Biochemist: The target is glutathione-specific gamma-glutamylcyclotransferase: MSVESGDRWVFGYGSLMWRPGFPFVERRRAVLHGRRRAFCIYSVHHRGTYERPGLVLGLAPGGSVRGAAYRVAAARWEEVYAYLREREQPTETYFEAWSDLKIDGEAGKVSSLVFLSDMKHSQWAGALSLEQQADLIAGAKGLSGRNIDYLSDLVGHLREDGVRDHAMEALLKLVAAREGA

The starting design is a 74-residue minibinder: MKEEIKKKLLKELLEKIREVLRENRNASPQELRRALLRVMYIYHKRFRKHGIDALFYFRLDRDPGSLSIRVQFF

Co-folded model of the target and the binder:
């Protein structure tokens, strides 16, 4: 690991991949094993309401997820961590975790900060089938707009980054079919 | 061997967490979280150096003032 003393890694699997919003020394392609992208968090403010919830992205157990790893300079770590807390934990629906991360082109693994879904939180929706997820996403809208737009933006950016997430692609197709009927 | 290493490092981690809690008894929740995250980072790297894959995560509840830490091995 090419590390200046105290530098730390952050793993992004959603909007952090295309909109990190923080200073970093380098960006690498990486895989986190044992977790997969899923719309596994109920959204009751930004992409749905209490009366008609939507879903937003998290990491569910199983599989692997290809994303972006950012190396953050030691001197900037506290600032970046504060930014990430504010951005990723407005409802405290995620755990903060150190996870092993496999960086493309590296022999070993690194420790990386990642925000993981809290399966014990009341907003956990990880038991829903893809069809049930599509039922919730279709037609849901919150303060930040339509739930389908959130999913469509995610899939579009993943494609631009060369990431083919089959489950996310399938979910978008199911939601689009529901909204076009 | 690896099981003995796990037990030793977990014991050390618990001792370090107790030190952080004592040294930060008057710190803001943000400051305490940062200190805990740093200690857990150090030990996560130590497990990796011994070939032990792990996932460290925690929750610090502000209102009741409780801390829970979970370490998962693969």
């Amino acid at each position: 690991m090419s590390v200046e003393s105290g530098d730390r890694w952050v793993f992004g699997y959603g909007s952090l991949m295309w909109r990190p919003g923080f200073p970093f020394v380098e960006r690498r392609r990486a895989v986190l094993h044992g977790r997969r992208r899923a719309f596994c968090i109920y959204s009751v403010h930004h992409r749905g309401t209490y009366e008609r919830p939507g879903l937003v992205l998290g990491l569910a157990p199983g599989g692997s997820v290809r994303g972006a790893a950012y190396r953050v300079a030691a001197a900037r770590w506290e600032e970046v961590y504060a930014y990430l807390r504010e951005r990723e934990q407005p409802t405290e629906t995620y755990f903060e975790a150190w996870s092993d991360l496999k960086i493309d082109g590296e022999a070993g693994k690194v420790s990386s900060l990642v925000f993981l879904s809290d399966m014990k939180h009341s907003q956990w929706a990880g038991a829903l089938s893809l069809e049930q997820q599509a039922d919730l996403i279709a037609g849901a809208k919150g303060l930040s707009g339509r739930n389908i737009d959130y999913l469509s933006d995610l899939v579009g950016h993943l494609r631009e980054d060369g990431v083919r997430d089959h489950a996310m692609e399938a979910l978008l197709k199911l939601v689009a079919a529901r909204e076009g009927a | 061997m690896k099981e003995e290493i796990k037990k030793k490092l977990l014991k050390e981690l618990l001792e370090k967490i107790r030190e952080v809690l004592r040294e930060n008894r008057n710190a803001s929740p943000q400051e305490l979280r940062r200190a805990l995250l740093r200690v857990m980072y150090i030990y996560h790297k130590r497990f990796r150096k011994h070939g032990i894959d792990a996932l460290f995560y925690f929750r610090l509840d502000r209102d009741p003032g409780s801390l829970s830490i979970r370490v998962q091995f693969f």

How does it sit on the target?

Structural biologist: All structures and outcomes here are computed, not measured. The binder's first strand pairs with a target strand, joining the backbone of its Phe56 to that of target Trp98. Its second helix lies across target Tyr81, Trp98 and Ser111. Salt bridges surround these contacts, including binder Arg34 to target Glu78 and binder Arg59 to target Asp118. This design is our reference until a trial beats it.

Biochemist: What does p.Leu37Val do in the binder's second helix?

Structural biologist: It is predicted to impair binding. Leu37 rests against target Tyr81 and Trp98, and its backbone hydrogen-bonds to Trp98. The variant cannot be placed reliably, so its contacts are unknown. Valine's branching close to the backbone may suit the helix poorly.

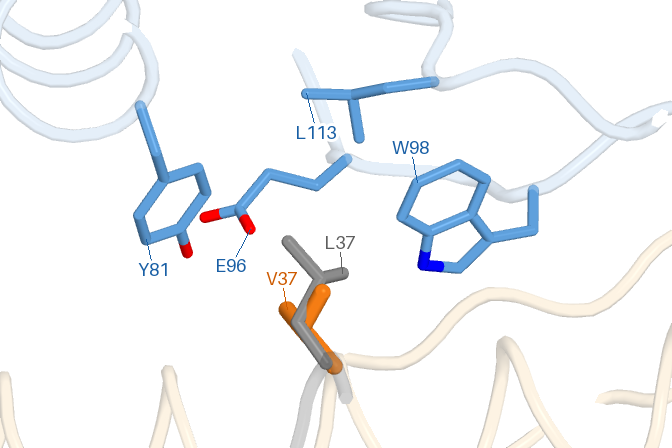
Close-up of p.Leu37Val, with the old side chain gray, the new one orange, and target residues including Tyr81, Glu96 and Trp98 blue. Throughout, dashed lines are the polar contacts of just the one model drawn; the text follows the consensus of the predictions, so the two can differ.

Biochemist: And p.Ala54Gln + p.Tyr57Val, in the first strand?

Structural biologist: The pair is inferior by the score. The Ala54 backbone hydrogen-bonds to target Asp100, while Tyr57 covers target Phe95 and Leu116. Valine might cover less of that hydrophobic patch, but the new arrangement is uncertain, and neither mutation can be blamed alone.

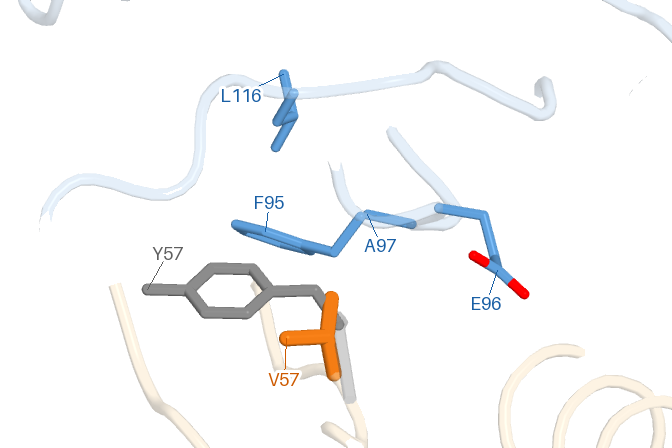
The p.Tyr57Val site beside target Phe95, Ala97 and Leu116.

Biochemist: What about p.Met40Asn, in the second helix?

Structural biologist: The variant is less likely to bind, by the model. Met40 only grazes target Trp98, and no dependable complex emerges with asparagine, so contacts explain little. Asparagine's low helix propensity is one possible cause.

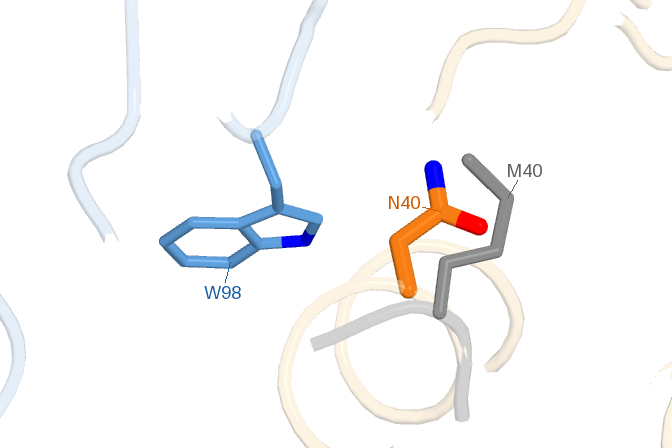
The p.Met40Asn variant overlaid on the earlier design's pose, near target Trp98.

Biochemist: How does p.Phe56Tyr fare?

Structural biologist: It is predicted to diminish binding. Phe56 pairs with target Trp98 through its backbone, which tyrosine could also do. The variant's placement is unclear, and the known contact does not explain the cost of an added hydroxyl.

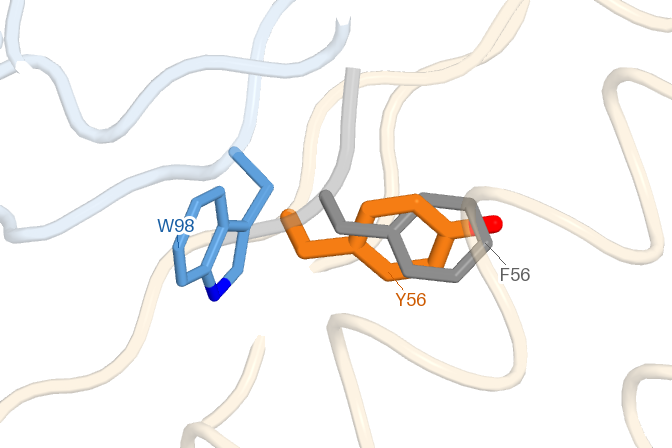
The p.Phe56Tyr site with target Trp98.

Biochemist: Next door on the strand, what happens with p.Leu55Tyr?

Structural biologist: By the score, it is inferior to the reference. Leu55 nestles against target Ser99 and Leu116. An aromatic ring may be too bulky there, though there is no trustworthy pose to confirm that.

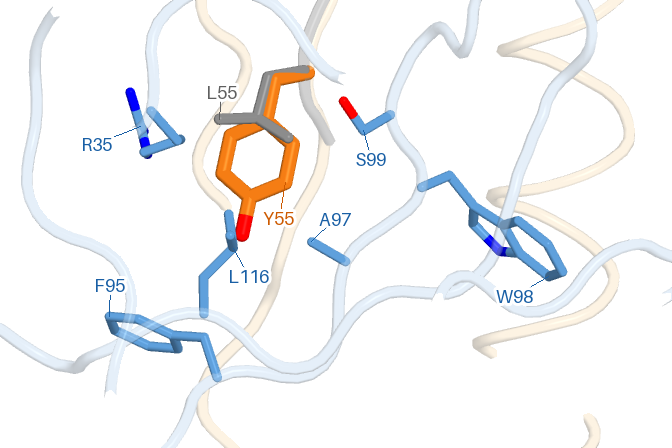
The p.Leu55Tyr variant superimposed on the earlier design's pose, near target Arg35, Ser99 and Leu116.

Biochemist: And p.Leu55Lys at the same position?

Structural biologist: This too is predicted to impair binding, again without a settled pose. Lysine would bring a charge to where leucine meets target Leu116. Together, the two trials suggest a preference for a medium-sized, nonpolar side chain.

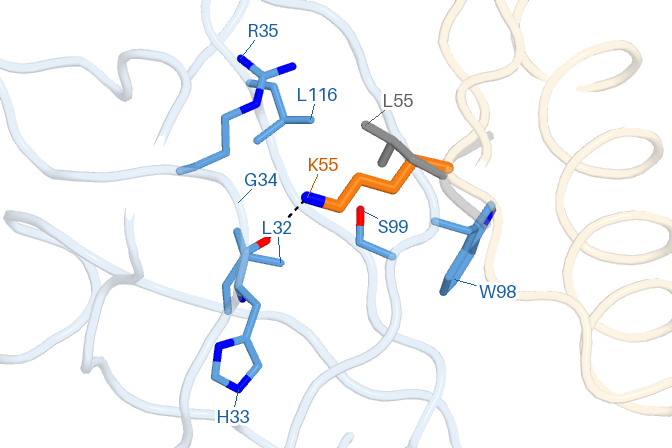
The p.Leu55Lys site among target residues including Arg35, Ser99 and Leu116.

Biochemist: Back on the helix, what does p.Tyr41Arg do?

Structural biologist: It makes the design less likely to bind, by the model. Tyr41 lies against target Arg8, Trp98 and Ser111 and hydrogen-bonds to the backbone of target Asp7. The new contacts are unresolved, but repulsion is plausible, since target Arg8 already has binder Arg38 nearby.

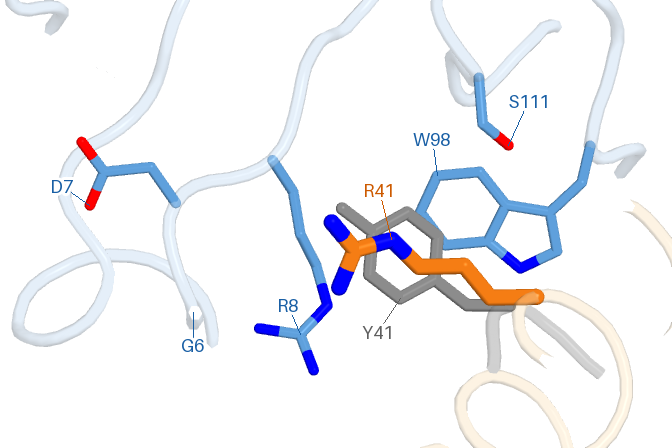
The p.Tyr41Arg site with target Asp7, Arg8, Trp98 and Ser111.

Biochemist: What about p.Phe58Met, in the first strand?

Structural biologist: It is predicted to improve binding, and the variant becomes the reference. Phe58 only brushes target Phe95 and Glu96, whereas Met58 makes a backbone-to-backbone hydrogen bond with Glu96. The more flexible side chain may let the strands approach and extend their pairing.

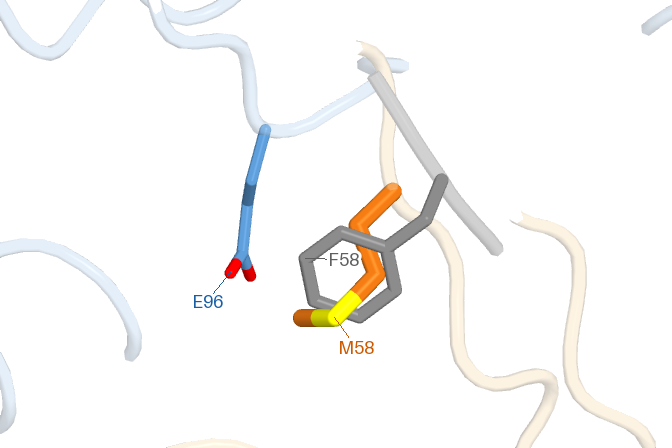
The p.Phe58Met site beside target Glu96.

Biochemist: With that carried forward, how does p.Arg59Met do?

Structural biologist: It is far inferior by the score. Arg59 leans on target Phe95 and forms a salt bridge with target Asp118. Methionine keeps a long chain but has no charge, so losing the bridge is a likely cause, although the variant's pose is uncertain.

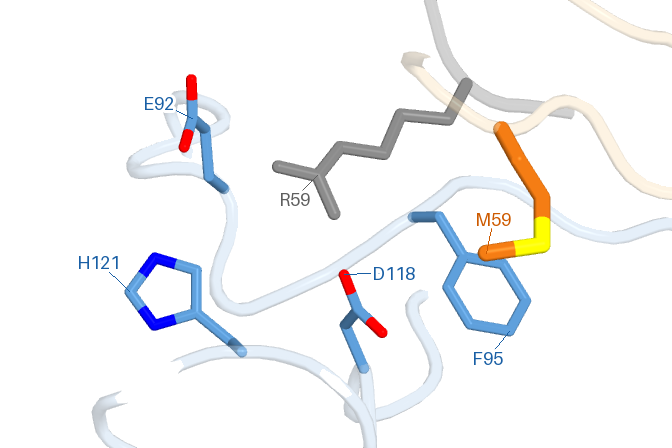
The p.Arg59Met site with target Glu92, Phe95, Asp118 and His121.

Biochemist: And p.Arg70Leu, in the second strand?

Structural biologist: That mutation is predicted to diminish binding. Arg70 sits near the like charge of target Lys120, and leucine makes no consistent target contact. Removing an apparent repulsion might be expected to help, so the contacts do not account for this result.

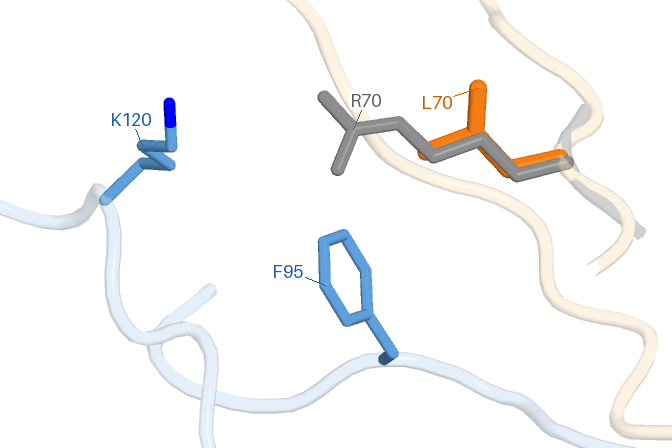
The p.Arg70Leu site with target Phe95 and Lys120.

Biochemist: What comes of p.Arg62Tyr, in the loop after the first strand?

Structural biologist: By the model, the variant is far less likely to bind. Arg62 forms a salt bridge with target Glu92 in the starting design but has no persistent contact in the reference, and the tyrosine variant has no clear placement. Charge attraction may matter, but the size of the loss is unexplained.

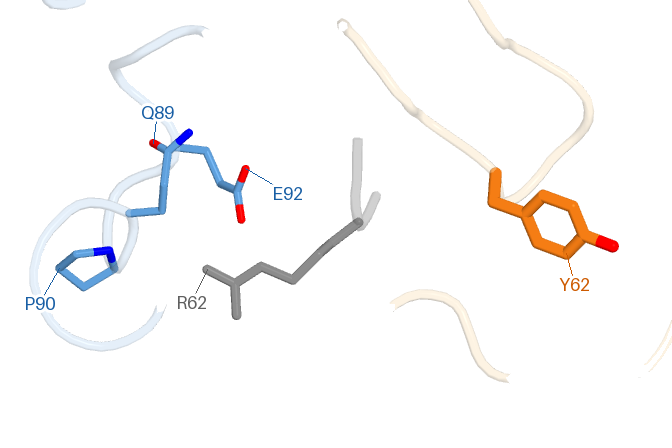
The p.Arg62Tyr variant laid over the earlier design's pose, near target Gln89, Pro90 and Glu92.

Biochemist: How about p.Arg48Ile, in the second helix?

Structural biologist: It is predicted to boost binding and joins Met58 in the reference. Arg48 forms a salt bridge with target Asp100 and hydrogen bonds with target Ser111 and the Lys109 backbone. Isoleucine gives these up but still fits against target Lys109, Val110 and Ser111. Meanwhile, binder His44 trades a hydrogen bond to the target's Trp98 backbone for one to Asp100. Nonpolar contact may suffice at position 48 when histidine partners the acid.

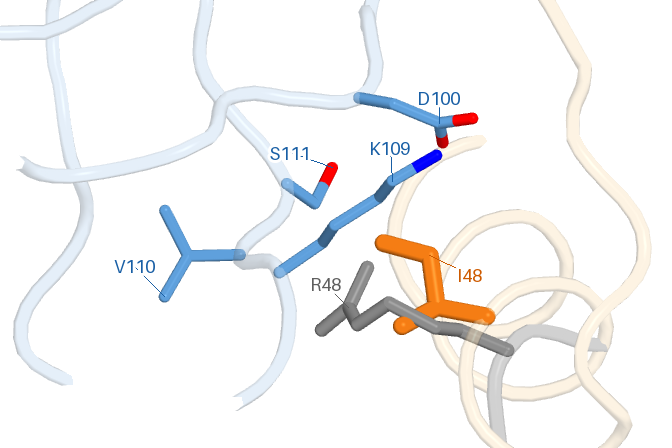
The p.Arg48Ile site with target Asp100, Lys109, Val110 and Ser111.

Biochemist: Returning to binder position 37, what does p.Leu37Ser do?

Structural biologist: The variant is superior by the score and becomes the reference. Leucine at this stage touches target Tyr81 and Glu96. Serine keeps the Tyr81 contact and the backbone bond to target Trp98, and adds hydrogen bonds to Glu96 and Trp98. Elsewhere, binder Met40 settles against Trp98, while binder Arg33 loses a salt bridge to Glu96 and binder Arg59 loses contact with target Phe95. Since valine fared worse, albeit in an earlier design, the hydroxyl probably matters more than the smaller size.

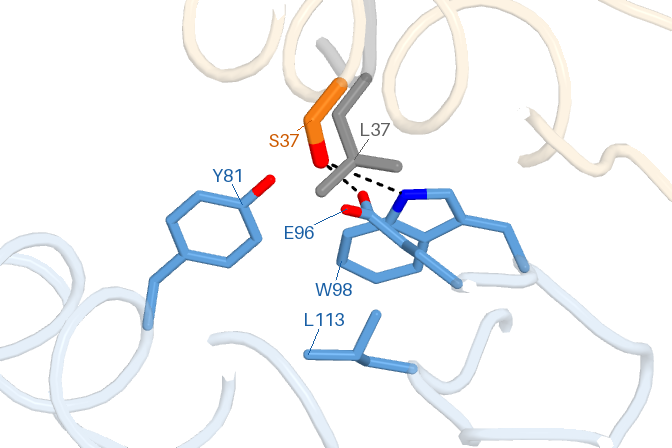
The p.Leu37Ser site with target Tyr81, Glu96, Trp98 and Leu113.

Biochemist: What happens with p.Met40Ala + p.Tyr57Leu?

Structural biologist: Together they are predicted to improve binding, and both are kept. On the helix, Ala40 only skims target Trp98, where methionine made fuller contact. On the strand, Leu57 retains tyrosine's contact with target Phe95 but not Ala97, and binder Arg59 returns to Phe95. Alanine favors helices more than asparagine does, and leucine reaches further than valine, which may explain the contrast with earlier trials. Neither mutation can be credited separately.

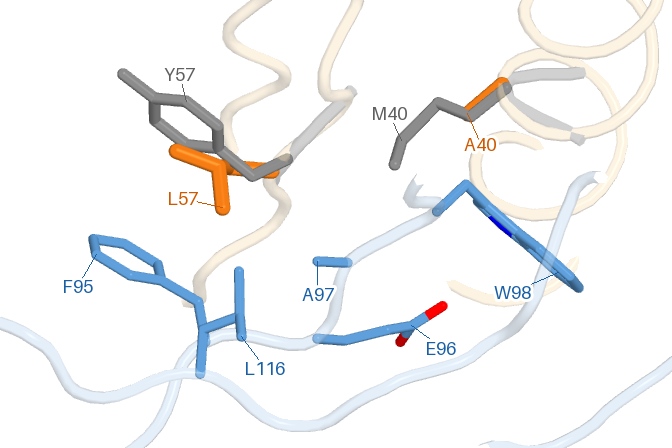
The p.Met40Ala + p.Tyr57Leu sites with target residues including Phe95, Ala97 and Trp98.

Biochemist: And p.Tyr41Ile + p.His44Leu, both on the helix?

Structural biologist: They are predicted to impair binding severely. Ile41 keeps tyrosine's contacts with target Arg8 and Trp98 but loses Ser111. His44 touches target Trp98, Ser99, Asp100 and Ser111, hydrogen-bonding to the latter two, whereas Leu44 meets only Trp98. Binder Arg34 and Ser37 lose contact with target Tyr81, and Ser37 loses its bond to target Glu96. New contacts from binder Ser37 and Ala40 to Trp98, and from binder Ile48 to Asp100, apparently cannot compensate. The lost hydrogen bonds are a plausible cause, but the two mutations' effects cannot be separated.

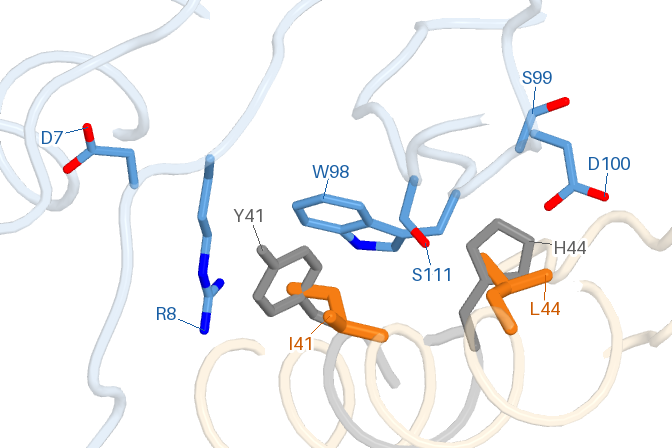
The p.Tyr41Ile + p.His44Leu sites with target residues including Arg8, Trp98, Asp100 and Ser111.

Biochemist: Which design is best overall?

Structural biologist: The one carrying p.Leu37Ser + p.Met40Ala + p.Arg48Ile + p.Tyr57Leu + p.Phe58Met. It is far superior to the start by the score, and its interface is predicted with confidence.

Its sequence is: MKEEIKKKLLKELLEKIREVLRENRNASPQELRRALSRVAYIYHKRFIKHGIDALFLMRLDRDPGSLSIRVQFF

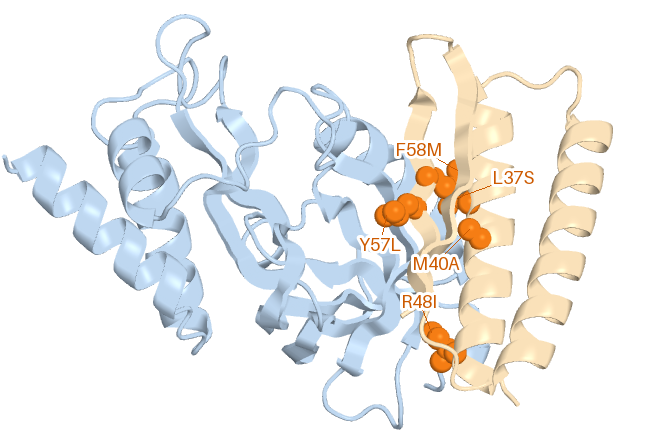
The whole final complex, with the target pale blue, the binder pale orange, and side chains that differ from the start as orange spheres.

Biochemist: So what does this target want from a binder?

Structural biologist: The predictions favor a strand that pairs with target Trp98 and Glu96 through the backbones of binder Phe56 and Met58. Leucines at binder positions 55 and 57 suit the neighboring target Leu116 and Phe95.

On the binder's helix, they favor a small hydrogen-bonding residue at 37 for target Glu96 and Trp98, tyrosine at 41 against target Arg8 and Trp98, and histidine at 44 for target Asp100 and Ser111. A nonpolar residue at 48 suits target Lys109 and Val110, and alanine serves at 40, at least alongside Leu57. Around the edge, binder Arg34, Arg59 and Arg62 meet target Glu78, Asp118 and Glu92, respectively.

The predictions argue against uncharged replacements for binder Arg59, Arg62 or Arg70, and against tyrosine or lysine at 55, tyrosine at 56, valine at 37, asparagine at 40 and arginine at 41. They also strongly disfavor making positions 41 and 44 both aliphatic.